The target was a peptidoglycan-binding protein. The site on it was a mostly helical surface where aromatic and small side chains lay among several charged ones.

Target sequence: MAGTAVLLGGALATAPAALAAPAADTCRGVSTVGLYCGYDPGTKWAEQGSKGAHVKEIQALINETTVYRKASGKRLSVDGDFGPATKAAVTWFQWYYIGESASDGIVGPQTWKELRYGKR

The starting design, a minibinder of 65 residues: QPPAKKKRLDPATADRELRRRLIAFFAENGGDADALVSFYFSLLREYDLTRDEKFAGWRVVMSLI

Backbone model:
């Protein structure tokens, strides 16, 4: 999206009200769900090979509600596909926020509880 | 017996050594992502690392997989 015409002699220069770079997901606290990024309010089991909206929710929660992006220097693709990068990110999340013994790369009840309700 | 002491390296040395070991391990083990992640956590047990040093090492892991 281009900005407004250049000939703004003292007139309003619109920065391109143009599309900013695609925004990160918006995540917020929701009563009865916990932290919620808009993809799936449930807590379905997820592991490498899983696909769907619950995987998108996991990916978004890690990106937006944790220090993962600072720690890793990058953002998980929120593609709903639980691949090796998502498994590594979950394993890291479990290690950093829960403890080494929980770090199996699988999102079961304990990991969902931390994703939804963990203090951070 | 007291627990084994972690090695403390200066920050520049820690960064260089973690990067070297992670890259070498990944290559020697056929690019196995799960093995690399497990090896990374073993390095966290071996070295006394600051948070920034842990994150720098993790960035190497994520860049490889």
């Amino acid at each position: 999206m281009a900005g407004t015409a250049v000939l703004l002699g003292g007139a309003l220069a619109t920065a391109p009200a143009a599309l900013a770079a695609p925004a990160a997901d918006t995540c917020r606290g929701v009563s009865t769900v916990g932290l919620y990024c808009g993809y799936d309010p449930g807590t379905k089991w997820a592991e490498q090979g899983s696909k769907g909206a619950h995987v998108k929710e996991i990916q978004a929660l890690i990106n937006e509600t944790t220090v993962y992006r600072k720690a890793s220097g990058k953002r998980l693709s929120v593609d709903g596909d639980f691949g090796p990068a998502t498994k590594a990110a979950v394993t890291w999340f479990q290690w950093y926020y829960i403890g080494e013994s929980a770090s199996d790369g699988i999102v079961g009840p304990q990991t969902w509880k931390e994703l939804r309700y963990g203090k951070r | 017996q007291p627990p084994a002491k972690k090695k403390r390296l200066d920050p520049a040395t820690a960064d260089r050594e973690l990067r070297r070991r992670l890259i070498a391990f990944f290559a020697e083990n056929g690019g196995d992502a799960d093995a690399l992640v497990s090896f990374y956590f073993s390095l966290l047990r071996e070295y006394d690392l600051t948070r920034d040093e842990k994150f720098a090492g993790w960035r190497v892991v994520m860049s490889l997989i």

Nothing was measured in a laboratory; every structure and outcome here was computed.

At the start, binder helix 2 placed V37, F41 and L44 against the patch formed by target T91 and W95, flanked by salt bridges from binder D34 to target K87 and binder R45 to target E100. Binder helix 3 presented K54, F55, W58, R59 and M62 to a surface that included target K70, S72, K74, W92, W95 and Y96. Each step changed the running best, initially the starting design, and changes were carried forward only if the ranking improved.

## Step 1: position 59

The first change was R to V at position 59. The arginine had hydrogen-bonded to the backbone of target K70 and rested against target S72. The variant ranked far worse and could not be placed reliably on the target. Valine probably lacked both the reach and the side-chain hydrogen-bond donors to engage that backbone.

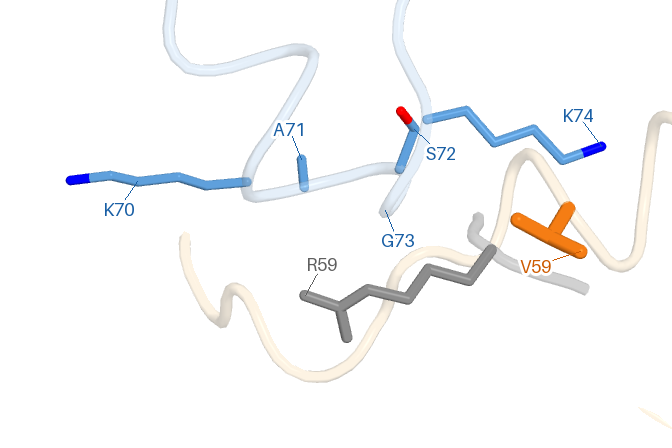
R to V at position 59, with the old side chain in gray, the new one in orange and target residues K70 to K74 in blue. These views use one predicted model apiece and draw its polar contacts as dashes; the text follows the consensus of the predictions, so the two can differ.

## Step 2: positions 37, 51 and 62

This step combined V to I at position 37, R to K at position 51 and M to G at position 62. V37 had touched target T91, R51 had sat near the like-charged target K70, and M62 had contacted target K74 and A85, with a backbone hydrogen bond to K74. Predicted affinity decreased sharply. I37 met target A88, while K51 and G62 only grazed target Y96 and K74, respectively. Binder W58 gained target Y68, but F41 lost target T91. Glycine removes packing and tends to weaken helices, making it a plausible but unisolated cause.

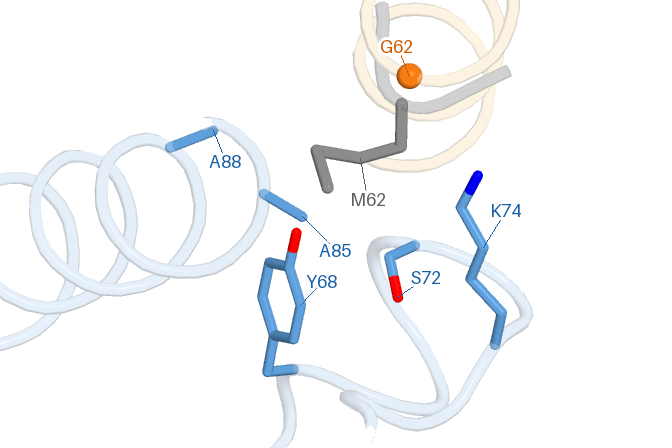
M to G at position 62, beside target S72, K74 and A85.

## Step 3: positions 51, 55 and 65

The changes were R to E at position 51, F to Y at position 55 and I to V at position 65. R51 had been near target K70, F55 had lain against target K70, A71 and Y96, and the terminal I65 had brushed target P84 and A88. The result was a much poorer predicted binder. Y55 kept only target A71, E51 skimmed target Y96, and V65 made no lasting contact. Lost aromatic packing may have outweighed any relief of charge repulsion.

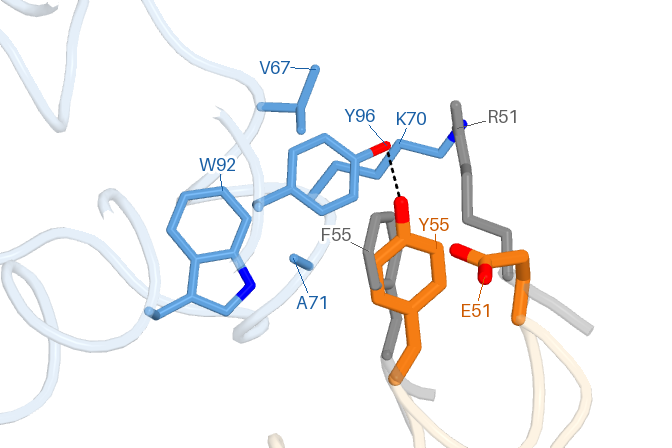
F to Y at position 55 and R to E at position 51, near target K70, A71 and Y96.

## Step 4: positions 37, 54 and 59

V to L at position 37 came with K to Y at position 54 and R to Y at position 59. V37 had contacted target T91, K54 target W95, and R59 target K70 and S72. The combination was predicted to be very harmful, and no dependable binding arrangement emerged. Losing R59 may have been enough, as in step 1.

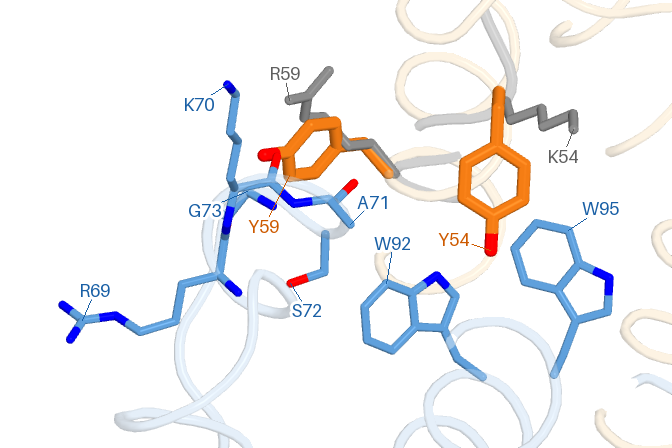
R to Y at position 59 and K to Y at position 54, overlaid on the earlier design's pose near target K70, S72 and W95.

## Step 5: position 62

M to L at position 62 replaced the residue lying against target K74 and A85. The design ranked far worse, and its placement on the target was uncertain. Since leucine is also hydrophobic and similar in size, side-chain shape probably mattered here.

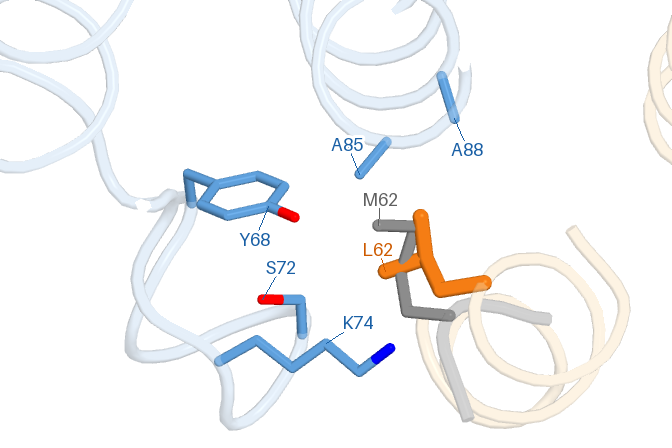
M to L at position 62, with target K74, A85 and A88.

## Step 6: positions 34, 37 and 41

Helix 2 received D to E at position 34, V to L at position 37 and F to L at position 41. D34 had paired with target K87, V37 had touched target T91, and F41 had spanned target T91 and W95. Predicted affinity fell steeply, leaving no trustworthy model of the complex. Charge and hydrophobic character were preserved, so altered length or lost aromatic packing may have been responsible.

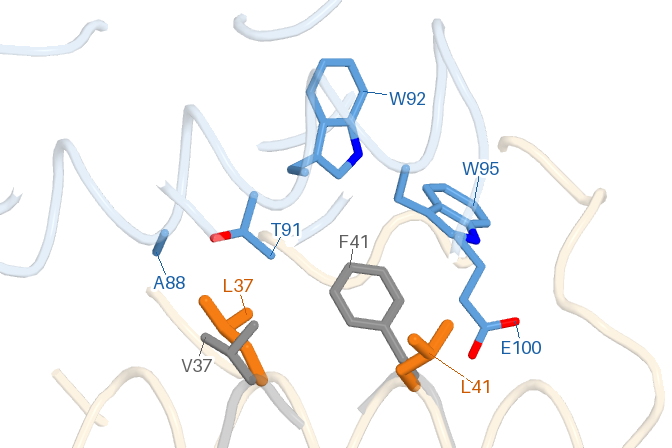
V to L at position 37 and F to L at position 41, superimposed on the earlier design's pose near target T91 and W95.

## Step 7: position 58

The change was W to V at position 58, where the tryptophan had nestled against target S72, A88 and W92. This gave a far poorer predicted binder with no well-defined docking. Valine was probably too small to replace a ring in the middle of the interface.

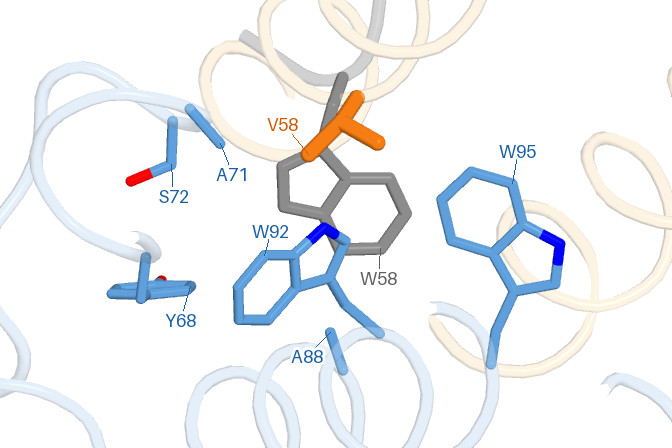
W to V at position 58, among target S72, A88 and W92.

## Step 8: position 26

F to Y at position 26 altered a helix 1 residue with no persistent target contact. The variant ranked better and became the running best. Y26 also stayed clear of the target, and binder F55 lost its contact with target K70. The contacts did not explain the gain.

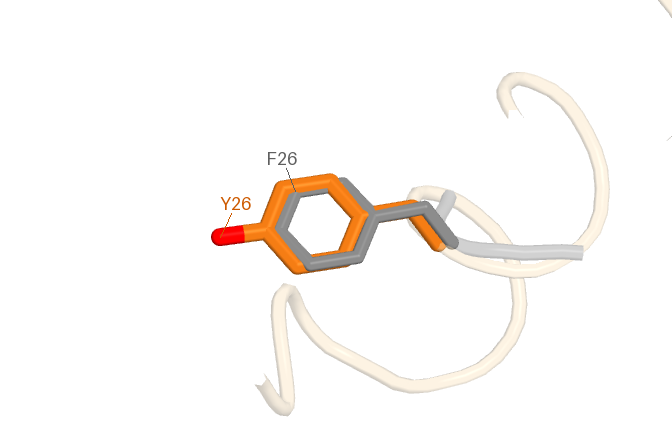
F to Y at position 26, with no target residue close enough to be drawn.

## Step 9: positions 41, 51 and 54

Next came F to L at position 41, R to P at position 51 and K to R at position 54. In the running best, F41 touched target T91 and W95, R51 hydrogen-bonded to target Y96, and K54 leaned on target W95. Together the changes were predicted to be strongly harmful. L41 and R54 still met target W95, but L41 lost target T91, P51 had no stable contact, and binder M62 lost target A85. The missing ring or a proline disturbing helix 3 could have contributed.

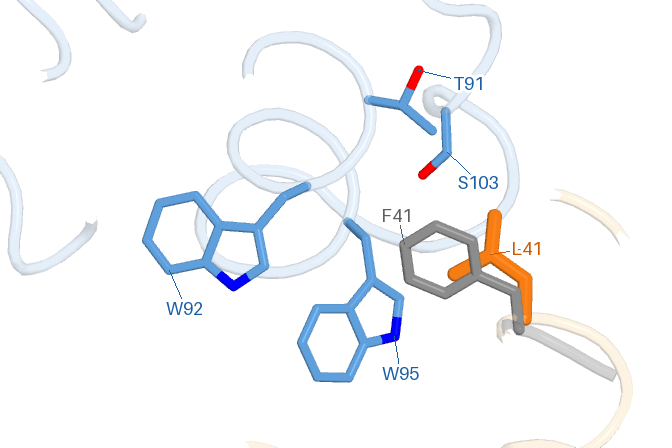
F to L at position 41, facing target T91, W92 and W95.

## Step 10: position 58

W to F at position 58 reduced the size of the ring system touching target S72, A88 and W92. Predicted affinity increased, and F58 joined Y26 in the running best. F58 retained target S72 and W92 and reached Y68 and A71 instead of A88. Binder F41 gained target W92 and M62 gained target S72, although D34 and V37 lost packing against target K87 and T91. The smaller ring may have seated more closely while keeping the flat surface that valine lacked.

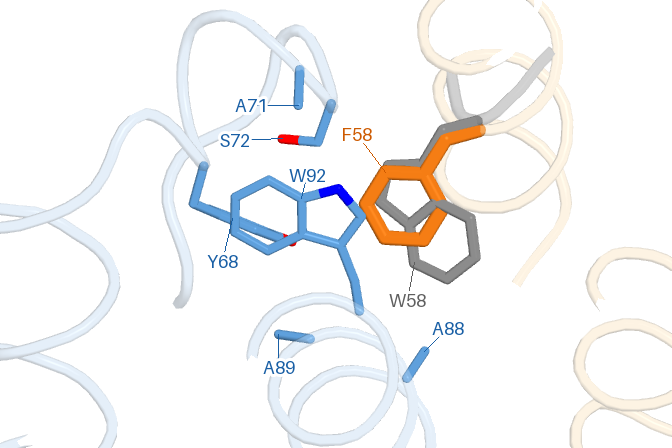
W to F at position 58, among target Y68, A71, S72 and W92.

## Step 11: positions 41, 44 and 58

This step made F to Y at position 41, L to I at position 44 and F to L at position 58. F41 had contacted target T91, W92 and W95; L44, target W95; and F58, target Y68, A71, S72 and W92. The variant ranked much worse and had no reliable bound structure. This was consistent with a need for a ring at position 58, though the other changes could also have hurt.

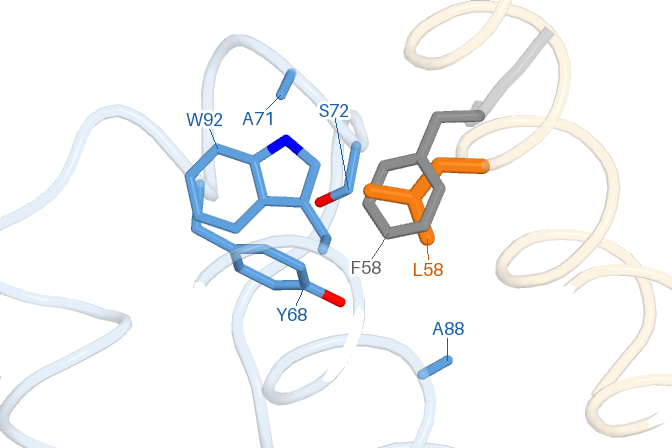
F to L at position 58, beside target Y68, S72 and W92.

## Step 12: positions 58, 59 and 62

Helix 3 received F to V at position 58, R to L at position 59 and M to N at position 62. The old residues had together covered target Y68, K70 to K74, A85, A88 and W92. A large decrease in predicted affinity followed, and the binder's position was unresolved. The simultaneous loss of a ring, a hydrogen-bond donor and hydrophobic packing probably left little to hold this end of the helix.

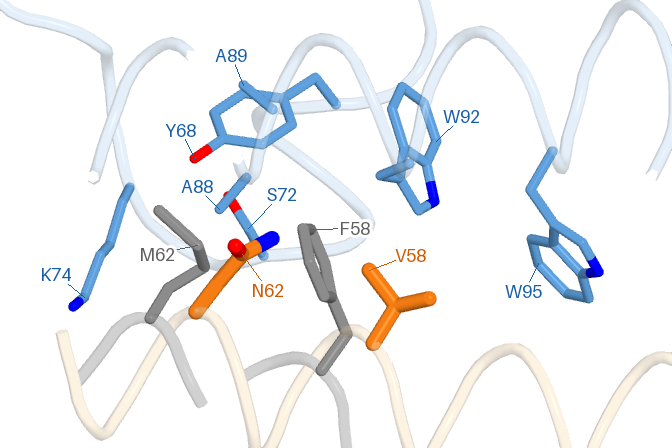
M to N at position 62 and F to V at position 58, near target S72, K74 and W92.

## Step 13: position 59

R to S at position 59 replaced the arginine that bonded to the target K70 backbone and lay along target S72 and G73. The design was a far poorer predicted binder. S59 touched only target S72, and new contacts from binder V37, R51 and F55 did not compensate. Serine can donate a hydrogen bond but was probably too short to make this one.

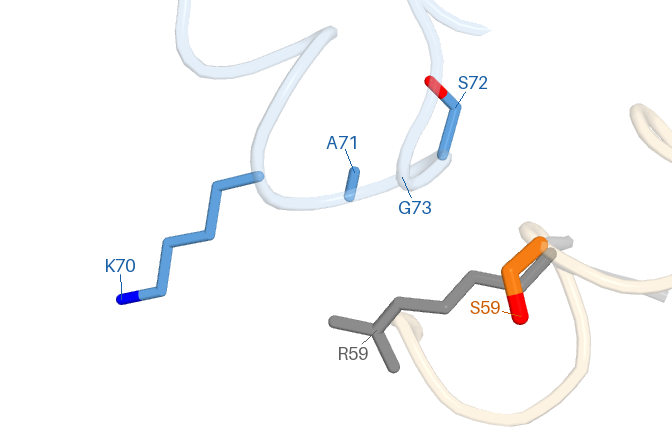
R to S at position 59, alongside target K70 to G73.

## Step 14: position 44

The change was L to M at position 44, where leucine had rested on target W95. It was predicted to be very harmful. M44 left that ring and merely brushed target E100. The salt bridges to target K87 and E100 disappeared, and binder F58 lost target A71. The flexible methionine may have braced helix 2 less firmly.

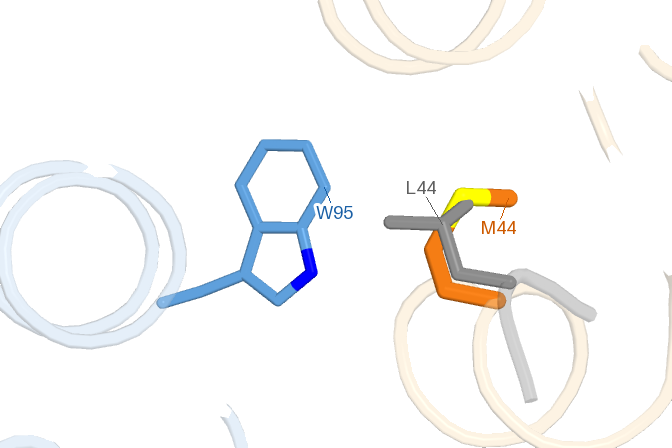
L to M at position 44, next to target W95.

## Step 15: positions 44, 51 and 62

L to F at position 44 accompanied R to L at position 51 and M to I at position 62. L44 had touched target W95, R51 had been close to target K70, and M62 had contacted target S72, K74, A85 and A88. The variant was a better predicted binder, and all three changes entered the running best. F44 lay on target W95 and L51 on target Y96, while I62 kept only target K74, without the backbone hydrogen bond. Binder D34 and V37 regained their packing, whereas F41 and R45 lost packing against target W92 and E100. Aromatic contact and removal of the charge repulsion may have helped, but no change was isolated.

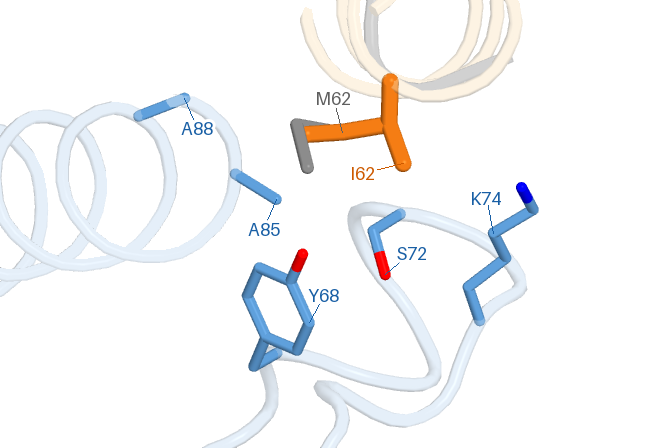
M to I at position 62, with target S72, K74 and A85.

## Step 16: position 55

F to L at position 55 replaced a ring that touched target A71, W92 and Y96. Predicted affinity dropped greatly. L55 made only glancing contact with those residues. Other contacts shifted: binder L51 lost target Y96 and F58 lost target A71, while R59 gained a hydrogen bond to the target A71 backbone. Given the tyrosine variant in step 3, this space seemed suited to an unsubstituted phenyl ring.

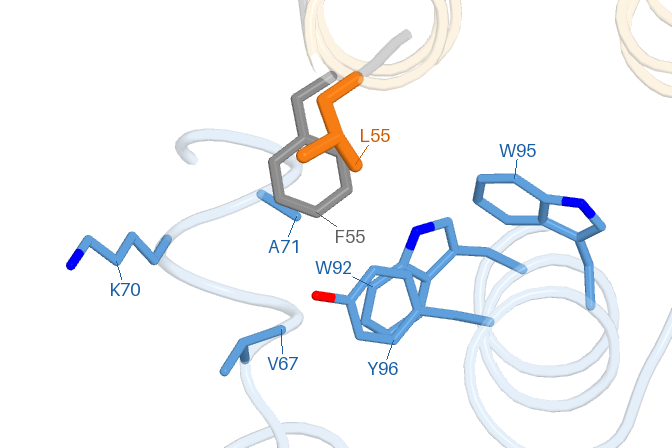
F to L at position 55, facing target A71, W92 and Y96.

## Step 17: positions 44, 59 and 62

The changes were F to L at position 44, R to E at position 59 and I to M at position 62. F44 had met target W95, R59 target K70, S72 and G73, and I62 target K74. The design ranked far worse. L44 and M62 resumed their earlier contacts, but E59 touched only target S72. Glutamate cannot donate a hydrogen bond to a backbone carbonyl, making it the likeliest cause, though the reversions may have contributed.

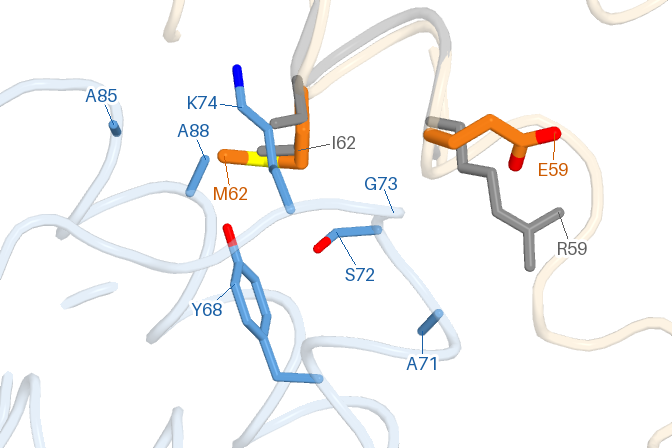
I to M at position 62 and R to E at position 59, near target S72, G73 and K74.

## Step 18: position 32

D to N at position 32 neutralized a loop residue with no sustained target contact. The change was predicted to be harmless, with the ranking about level, and was not carried forward. N32 also lay outside the interface, which probably explained the lack of effect.

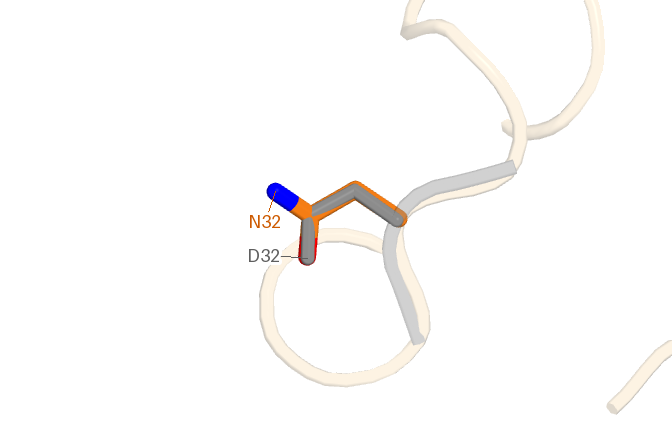
D to N at position 32, with no target residue near enough to show.

## The resulting design

The overall best was the design from step 15, carrying Y26, F44, L51, F58 and I62. It ranked far better than the start, and its interface was predicted with confidence.

Its sequence: QPPAKKKRLDPATADRELRRRLIAFYAENGGDADALVSFYFSLFREYDLTLDEKFAGFRVVISLI

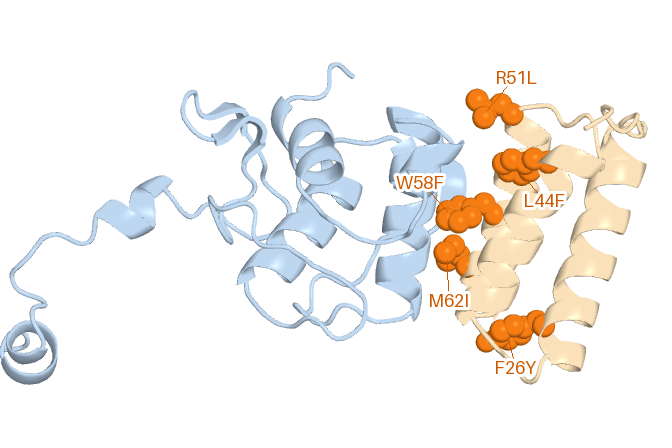
The whole final complex, with the target in pale blue, the binder in pale orange and the side chains that differ from the start as orange spheres.

The predictions favored an aromatic binder face against the target's own aromatic residues: F41 and F44 on target W95, F55 against target A71, W92 and Y96, and F58 against target Y68, A71, S72 and W92. At position 58, phenylalanine ranked better than tryptophan. They also favored a long hydrogen-bond donor, R59, reaching the target K70 backbone; every variant without it ranked far worse. Around this core, binder V37, L51, K54 and I62 supplied packing, while D34 and R45 formed salt bridges with target K87 and E100. The support for F44, L51 and I62 applied to them as a set, and Y26 helped without a steady target contact.

The predictions argued against replacing R59, exchanging the rings at positions 55 and 58 for smaller aliphatic side chains, or assuming that similar hydrophobic residues were interchangeable. Methionine at position 44 and leucine at position 62 each greatly decreased predicted affinity on its own.